# Nanobody substitutions against a Legionella coiled-coil protein

The target is a coiled-coil protein from Legionella.

Target sequence: MPEGLFKCAYDDNPESYIQEIRSDLLVLNENTNANSVQFLASRIARKINVLVCLCQLHEKKIPQSYTASLTIQTLATRQQWLQQLEHKIHSLEEQKQSLARRLTECLKRSPRDDQAILILQKDLGELEKQITLAKETEKKMTS

Starting nanobody, numbered sequentially rather than by an antibody scheme: EVQLVESGGGLVQAGGSLRLSCVASGIIIKNNLMAWYRQPPGNERDWVATIFLSLLLYADSVKGRFTVSRDNAKNTLYLQMNSLEPEDTATYYCWDHNYDIWGQGTLVTVSS

Predicted complex (target, then binder):
Amino acid sequence: MPEGLFKCAYDDNPESYIQEIRSDLLVLNENTNANSVQFLASRIARKINVLVCLCQLHEKKIPQSYTASLTIQTLATRQQWLQQLEHKIHSLEEQKQSLARRLTECLKRSPRDDQAILILQKDLGELEKQITLAKETEKKMTS
Amino acid sequence: EVQLVESGGGLVQAGGSLRLSCVASGIIIKNNLMAWYRQPPGNERDWVATIFLSLLLYADSVKGRFTVSRDNAKNTLYLQMNSLEPEDTATYYCWDHNYDIWGQGTLVTVSS
């Protein structure tokens, strides 16, 4: 069976899936870990598909506007996380530029301020790590 | 033994180009703050360019004409010098800030 096709069993309860989807949406909205945002959004999308299947099996009518609303909420939350991550990357890049200007000034001095250079090198190294991690996370969320 | 060895210096006419190399042995330079300095005859040693991770910095006097780069596989730092001027005449030194180590220098003379 392709991964894009979901099976549902007659014994599964549609109301249970509605509550699980709502609970997952609350966790997604409160999540502070960007890596888990992609996992939660994918899980919610799969559960919405199962809910549609269960409603068909139990001959329950579910409005298309309701399932569309759940999907839109999930996508909007993911997009908000992506926008926050892009803002963080921009802010980190600006901090890096500021430290690079300070490093240039230290390098121009005679005598050279070696202790200041060491501190700036450490701070720049940390910023580079943070920027790399944030960009890797952004790539995962957009693939 | 930890060592930096510069090469590629020489005599060149104004407007010409040279590429300096700095081969490091005994240390790995890829994550270090590396710099080029130069000492004009009778003057103090001046900063020219720095490379650290993705960051490239240049003194105003060489910006747009010089390019610093690193080949991590060869553990070598480079300085590409274009549009050379007589004021660029100096002994050029490679510096590793992390180990506070200098090379012996390579002389660049730019004739008018």
């Amino acid at each position: 069976m392709p991964e894009g096709l979901f099976k549902c069993a007659y014994d599964d309860n549609p109301e249970s899936y509605i509550q699980e989807i709502r609970s997952d949406l609350l966790v997604l909205n409160e999540n502070t870990n960007a890596n888990s945002v992609q996992f939660l959004a994918s899980r919610i999308a799969r559960k919405i598909n199962v809910l549609v299947c269960l409603c068909q099996l139990h001959e329950k009518k579910i409005p298309q506007s309701y399932t569309a609303s759940l999907t839109i909420q999930t996508l909007a939350t993911r997009q908000q996380w992506l926008q926050q991550l892009e803002h963080k990357i921009h802010s980190l890049e600006e901090q890096k530029q500021s430290l690079a200007r300070r490093l240039t000034e230290c390098l121009k001095r005679s005598p050279r301020d070696d202790q200041a250079i060491l501190i700036l090198q450490k701070d720049l190294g940390e910023l580079e790590k943070q920027i790399t991690l944030a960009k890797e996370t952004e790539k995962k969320m957009t693939s | 033994e930890v060592q930096l060895v510069e090469s590629g210096g020489g005599l060149v006419q104004a407007g010409g180009s040279l590429r300096l190399s700095c081969v490091a042995s005994g240390i790995i330079i890829k994550n270090n703050l590396m710099a080029w300095y130069r000492q004009p005859p009778g003057n103090e040693r001046d900063w020219v360019a720095t490379i650290f991770l993705s960051l490239l910095l240049y003194a105003d006097s060489v910006k747009g004409r010089f390019t610093v780069s690193r080949d991590n596989a060869k553990n070598t730092l480079y300085l590409q010098m274009n549009s050379l001027e007589p004021e660029d005449t100096a002994t050029y030194y490679c510096w590793d800030h992390n180990y506070d180590i200098w090379g012996q220098g390579t002389l660049v003379t730019v004739s008018s």

All structures here are computed, so every effect on binding is a prediction, not a measurement.

## Around the CDR loops

What does L55Y do in the nanobody's CDR2? The leucine rests against target A100. The substitution is predicted to destabilize the complex, so the starting design remains the baseline. The variant cannot be placed reliably on the target, perhaps because tyrosine needs more room than this spot offers.

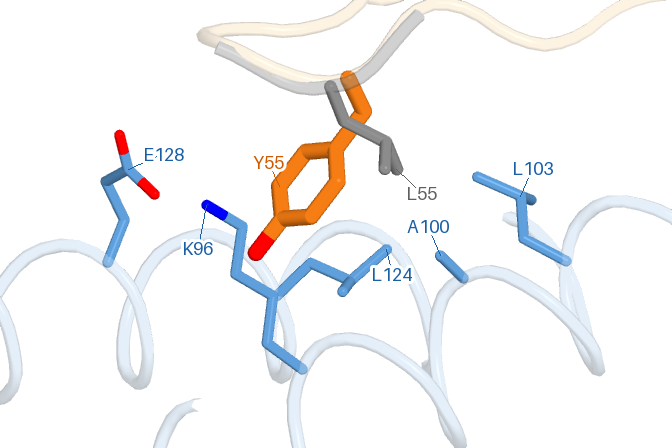
L55Y near target K96, A100, L103, L124 and E128, with the old side chain gray, the new one orange and target residues blue. In every panel, a dashed line is a polar contact in that particular model; only those that persist from model to model count as bonds in the text.

How does I28T fare in CDR1? Binder I28 has no consistent contact with the target. Predicted affinity is essentially unchanged, and the baseline stays. Threonine makes no lasting contact either, which probably explains why its added polarity matters so little.

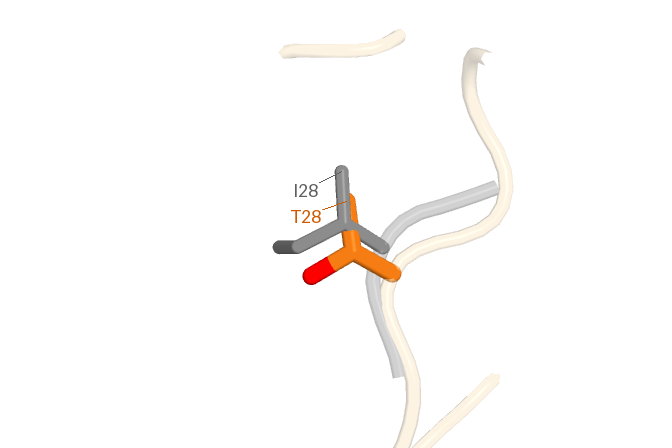
I28T, with no target residue close enough to draw.

What happens with H97E/N98K in CDR3? Binder H97 lies against target I117 and L118, and both it and N98 hydrogen-bond to target Q121. Predicted affinity is far lower, and the pair is dropped. No dependable binding arrangement emerges. New charges may suit this partly hydrophobic patch poorly, though neither substitution can be blamed individually.

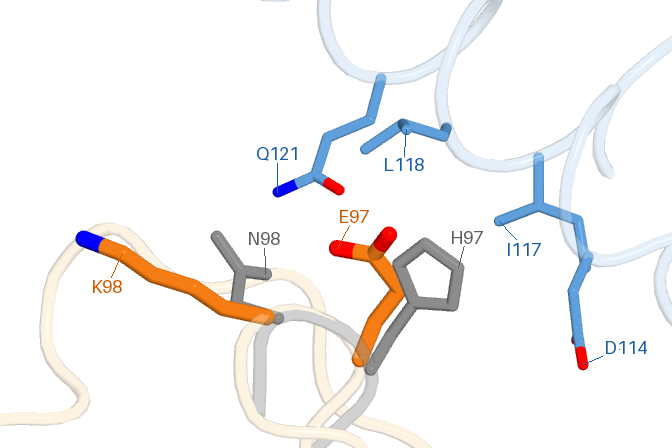
H97E/N98K laid onto the earlier design's pose, near target D114, I117, L118 and Q121.

What is the effect of N32D in CDR1? The asparagine only grazes target Q121. The predicted effect is positive, and this variant becomes the baseline. Aspartate grazes Q121 too, while binder H97 loses its contact with target L118, so the contacts do not explain the gain.

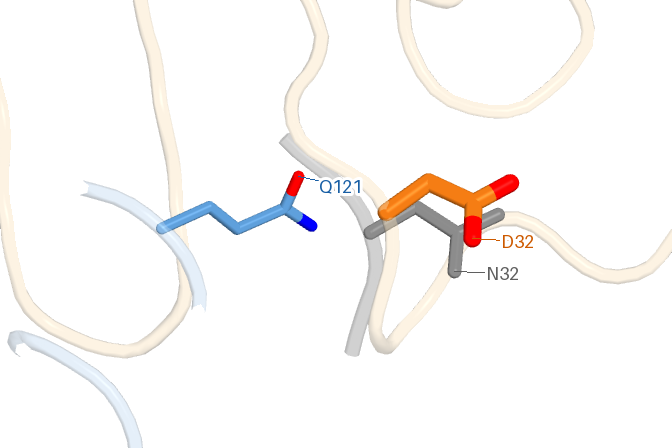
N32D beside target Q121.

## The face against target L103 and Q121

How does the complex respond to F52L in CDR2? The phenylalanine covers target Q121, L124 and G125. The variant ranks far lower and is set aside. Its position on the target is uncertain. Glycine leaves the helix surface open, and a flat aromatic ring probably fills that space better than a smaller, branched leucine.

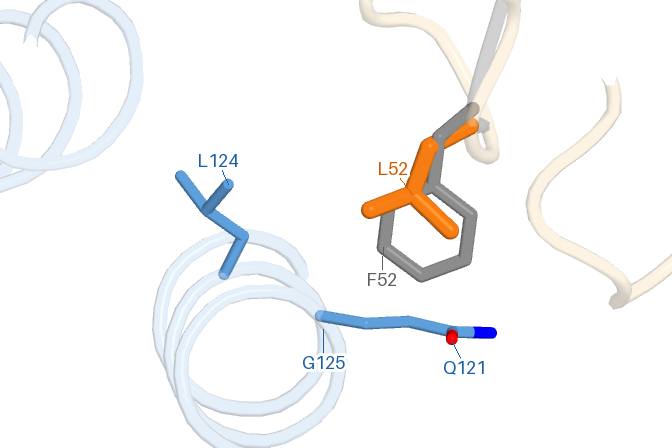
F52L beside target Q121, L124 and G125.

What comes of N31R/L33I in CDR1? Binder N31 brushes target Q121, while L33 sits against target L103 and Q121. The pair is predicted to destabilize the complex severely and is not kept. The model finds no convincing fit. Arginine adds bulk and charge, and isoleucine branches closer to the backbone than leucine, so either could disturb the loop.

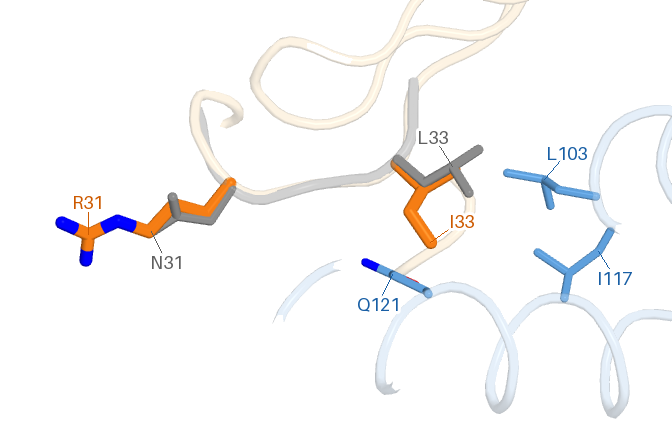
N31R/L33I laid onto the earlier design's pose, near target L103, I117 and Q121.

## CDR3 and the target helix around I117

What does N98Y change? Binder N98 hydrogen-bonds to target Q121. Predicted affinity is lower, so asparagine stays. Tyrosine finds no stable contact, while binder H97 leaves target D114, regains L118 and forms a hydrogen bond to Q121. That rearrangement apparently fails to make up for losing the short amide's bond.

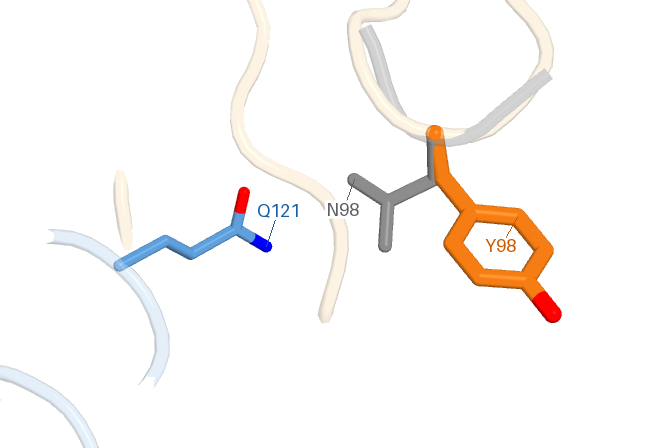
N98Y beside target Q121.

Where does H97M/Y99N rank? In the baseline, binder H97 touches target D114 and I117, and Y99 has no regular partner on the target. The variant ranks higher, and both substitutions join N32D in the baseline. M97 lies along target I117, L118 and Q121, while N99 makes no consistent contact. Flexible, nonpolar methionine plausibly suits this patch, but the gain belongs to the pair, since neither is tested alone.

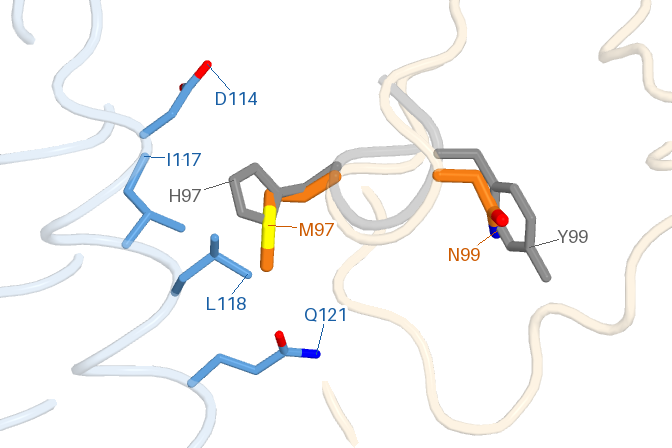
H97M/Y99N near target D114, I117, L118 and Q121.

## CDR1 and CDR2 along the target helices

What does L33Y do? Binder L33 contacts target L103 and Q121. The predicted effect is strongly negative, and leucine is retained. The variant has no well-defined placement, suggesting that a long aromatic side chain does not fit where leucine meets these two residues.

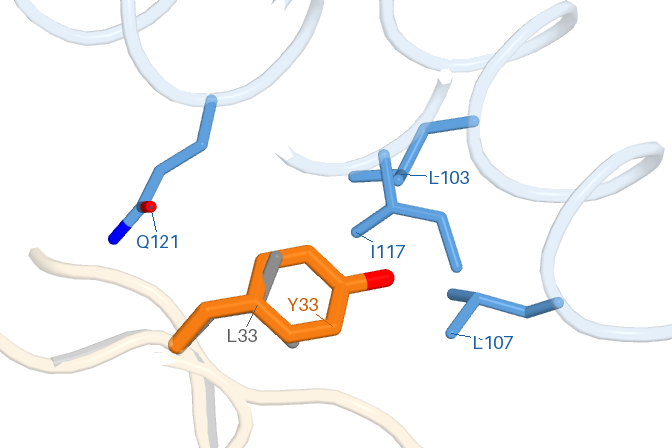
L33Y laid onto the earlier design's pose, near target L103, L107, I117 and Q121.

How does T50V/L57H fare in CDR2? Binder T50 meets target L107, and L57 meets target L103. This variant ranks far below the baseline and is discarded. Its new contacts cannot be modeled with confidence. Valine keeps threonine's shape but lacks its hydroxyl, and histidine brings a polar ring to a hydrophobic contact; either or both may be responsible.

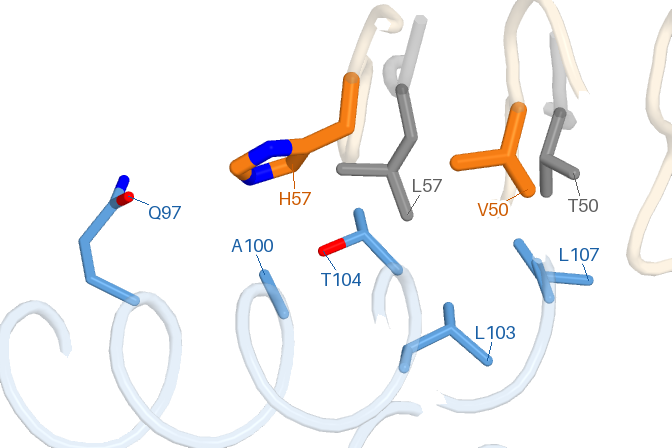
T50V/L57H near target Q97, A100, L103, T104 and L107.

What about the combination L33Y/L55I? Binder L33 touches target L103 and Q121, and L55 now touches target A100 and L124. Predicted affinity is much lower, leaving the baseline as it is. No reliable arrangement is found. L33Y alone already causes a large drop, so this says little about isoleucine at position 55.

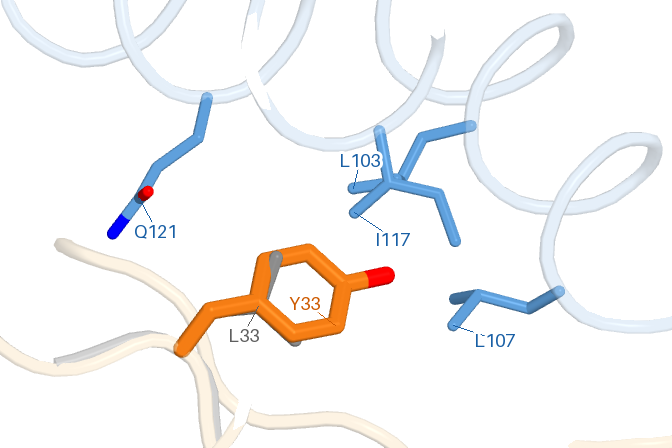
L33Y from this variant laid onto the earlier design's pose, near target L103, L107, I117 and Q121.

What follows from L53H/S54W in CDR2? Binder L53 leans on target E128, and S54 hydrogen-bonds to target K96 and E128. The substitutions are predicted to destabilize the complex greatly, and neither is carried forward. The variant does not settle into a clear position. Tryptophan removes serine's hydroxyl and adds considerable bulk, a plausible cause, although L53H may contribute.

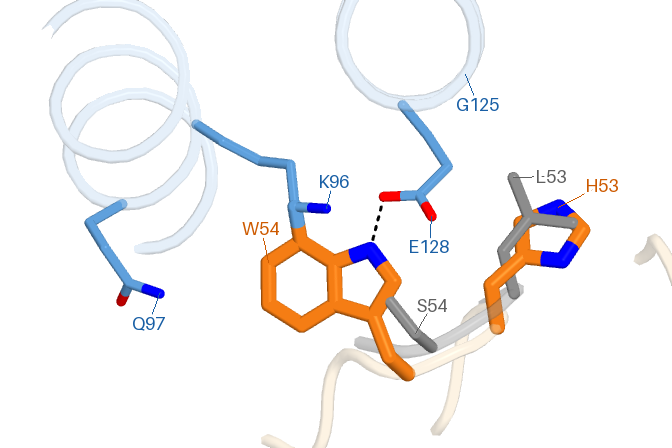
L53H/S54W near target K96, Q97, G125 and E128.

## CDR3 and CDR1 positions

What is the effect of M97P in CDR3? The methionine lies against target I117, L118 and Q121. The substitution is predicted to stabilize the complex and enters the baseline. Proline only skims I117 and L118, but contacts appear elsewhere: binder L33 gains a backbone hydrogen bond with target Q121, binder Y37 meets target R112, and binder W95 reaches target D114. The compact, rigid residue may shape CDR3 so that the surrounding surface seats better.

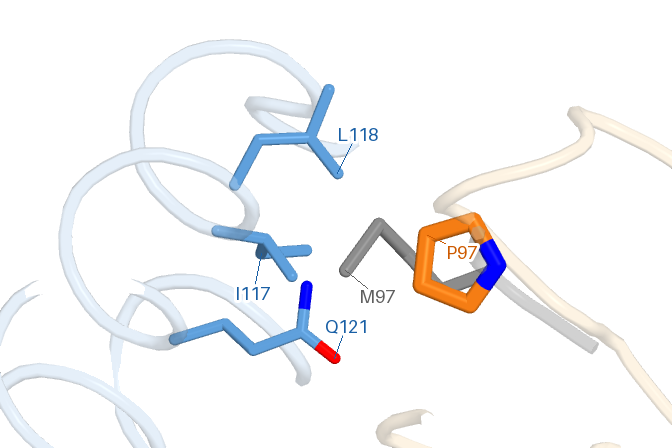
M97P near target I117, L118 and Q121.

How does I28T behave in this background? Binder I28 still has no consistent target contact. The predicted effect is neutral, and isoleucine stays. Threonine again finds no lasting partner, consistent with a position outside the interface.

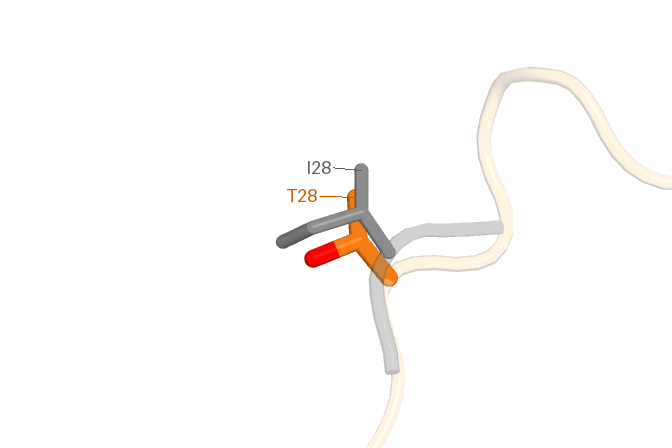
I28T, with no target residue near enough to be shown.

What does N31F do in CDR1? Binder N31 makes only glancing contact with target Q121. The variant ranks far lower and is not adopted. It cannot be positioned confidently, and so slight an original contact does not explain the size of the drop. Both variants with a large residue here fare badly, hinting that asparagine supports the loop's shape, though the arginine variant also carries L33I.

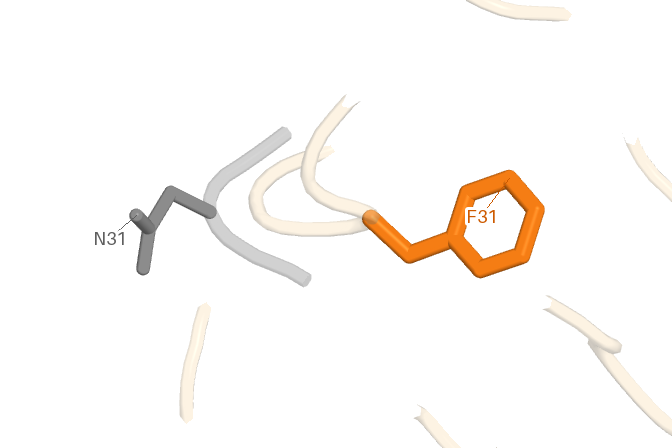
N31F laid onto the earlier design's pose, with no target residue close enough to draw.

## What this target wants from a binder

The best design overall carries N32D/H97P/Y99N. It ranks far higher than the starting nanobody, and its predicted interface is moderately confident.

Its sequence is: EVQLVESGGGLVQAGGSLRLSCVASGIIIKNDLMAWYRQPPGNERDWVATIFLSLLLYADSVKGRFTVSRDNAKNTLYLQMNSLEPEDTATYYCWDPNNDIWGQGTLVTVSS

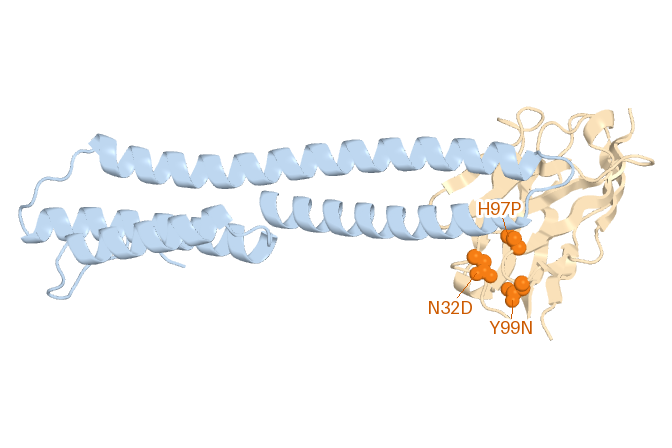
The whole final complex, with the target pale blue, the binder pale orange and side chains that differ from the start as orange spheres.

The predictions favor a closely fitted, largely hydrophobic face against the target's helices. On the binder, that means aromatic F52 over target Q121, L124 and G125, with leucines at 33 and 57 against target L103 and at 55 against target A100. Binder T50 and framework W47 cover target L107, while binder Y37, W95 and W102 gather around target R112. Those four aromatic residues are never varied, so their value is inferred from contacts alone.

Small polar side chains supply modeled hydrogen bonds: binder S54 to target K96 and E128, and binder N98 to target Q121. The predictions also favor aspartate at binder position 32, for unclear reasons, and proline at 97 alongside N99. Position 28 accepts isoleucine or threonine. Binder D100 remains close to the like-charged target D114, an untested possible weakness.

The predictions argue against large aromatics at binder positions 31, 33, 55 and 98, and against shrinking F52 to leucine. They also disfavor H97E/N98K, N31R/L33I, T50V/L57H and L53H/S54W as pairs, without showing which member of each is responsible.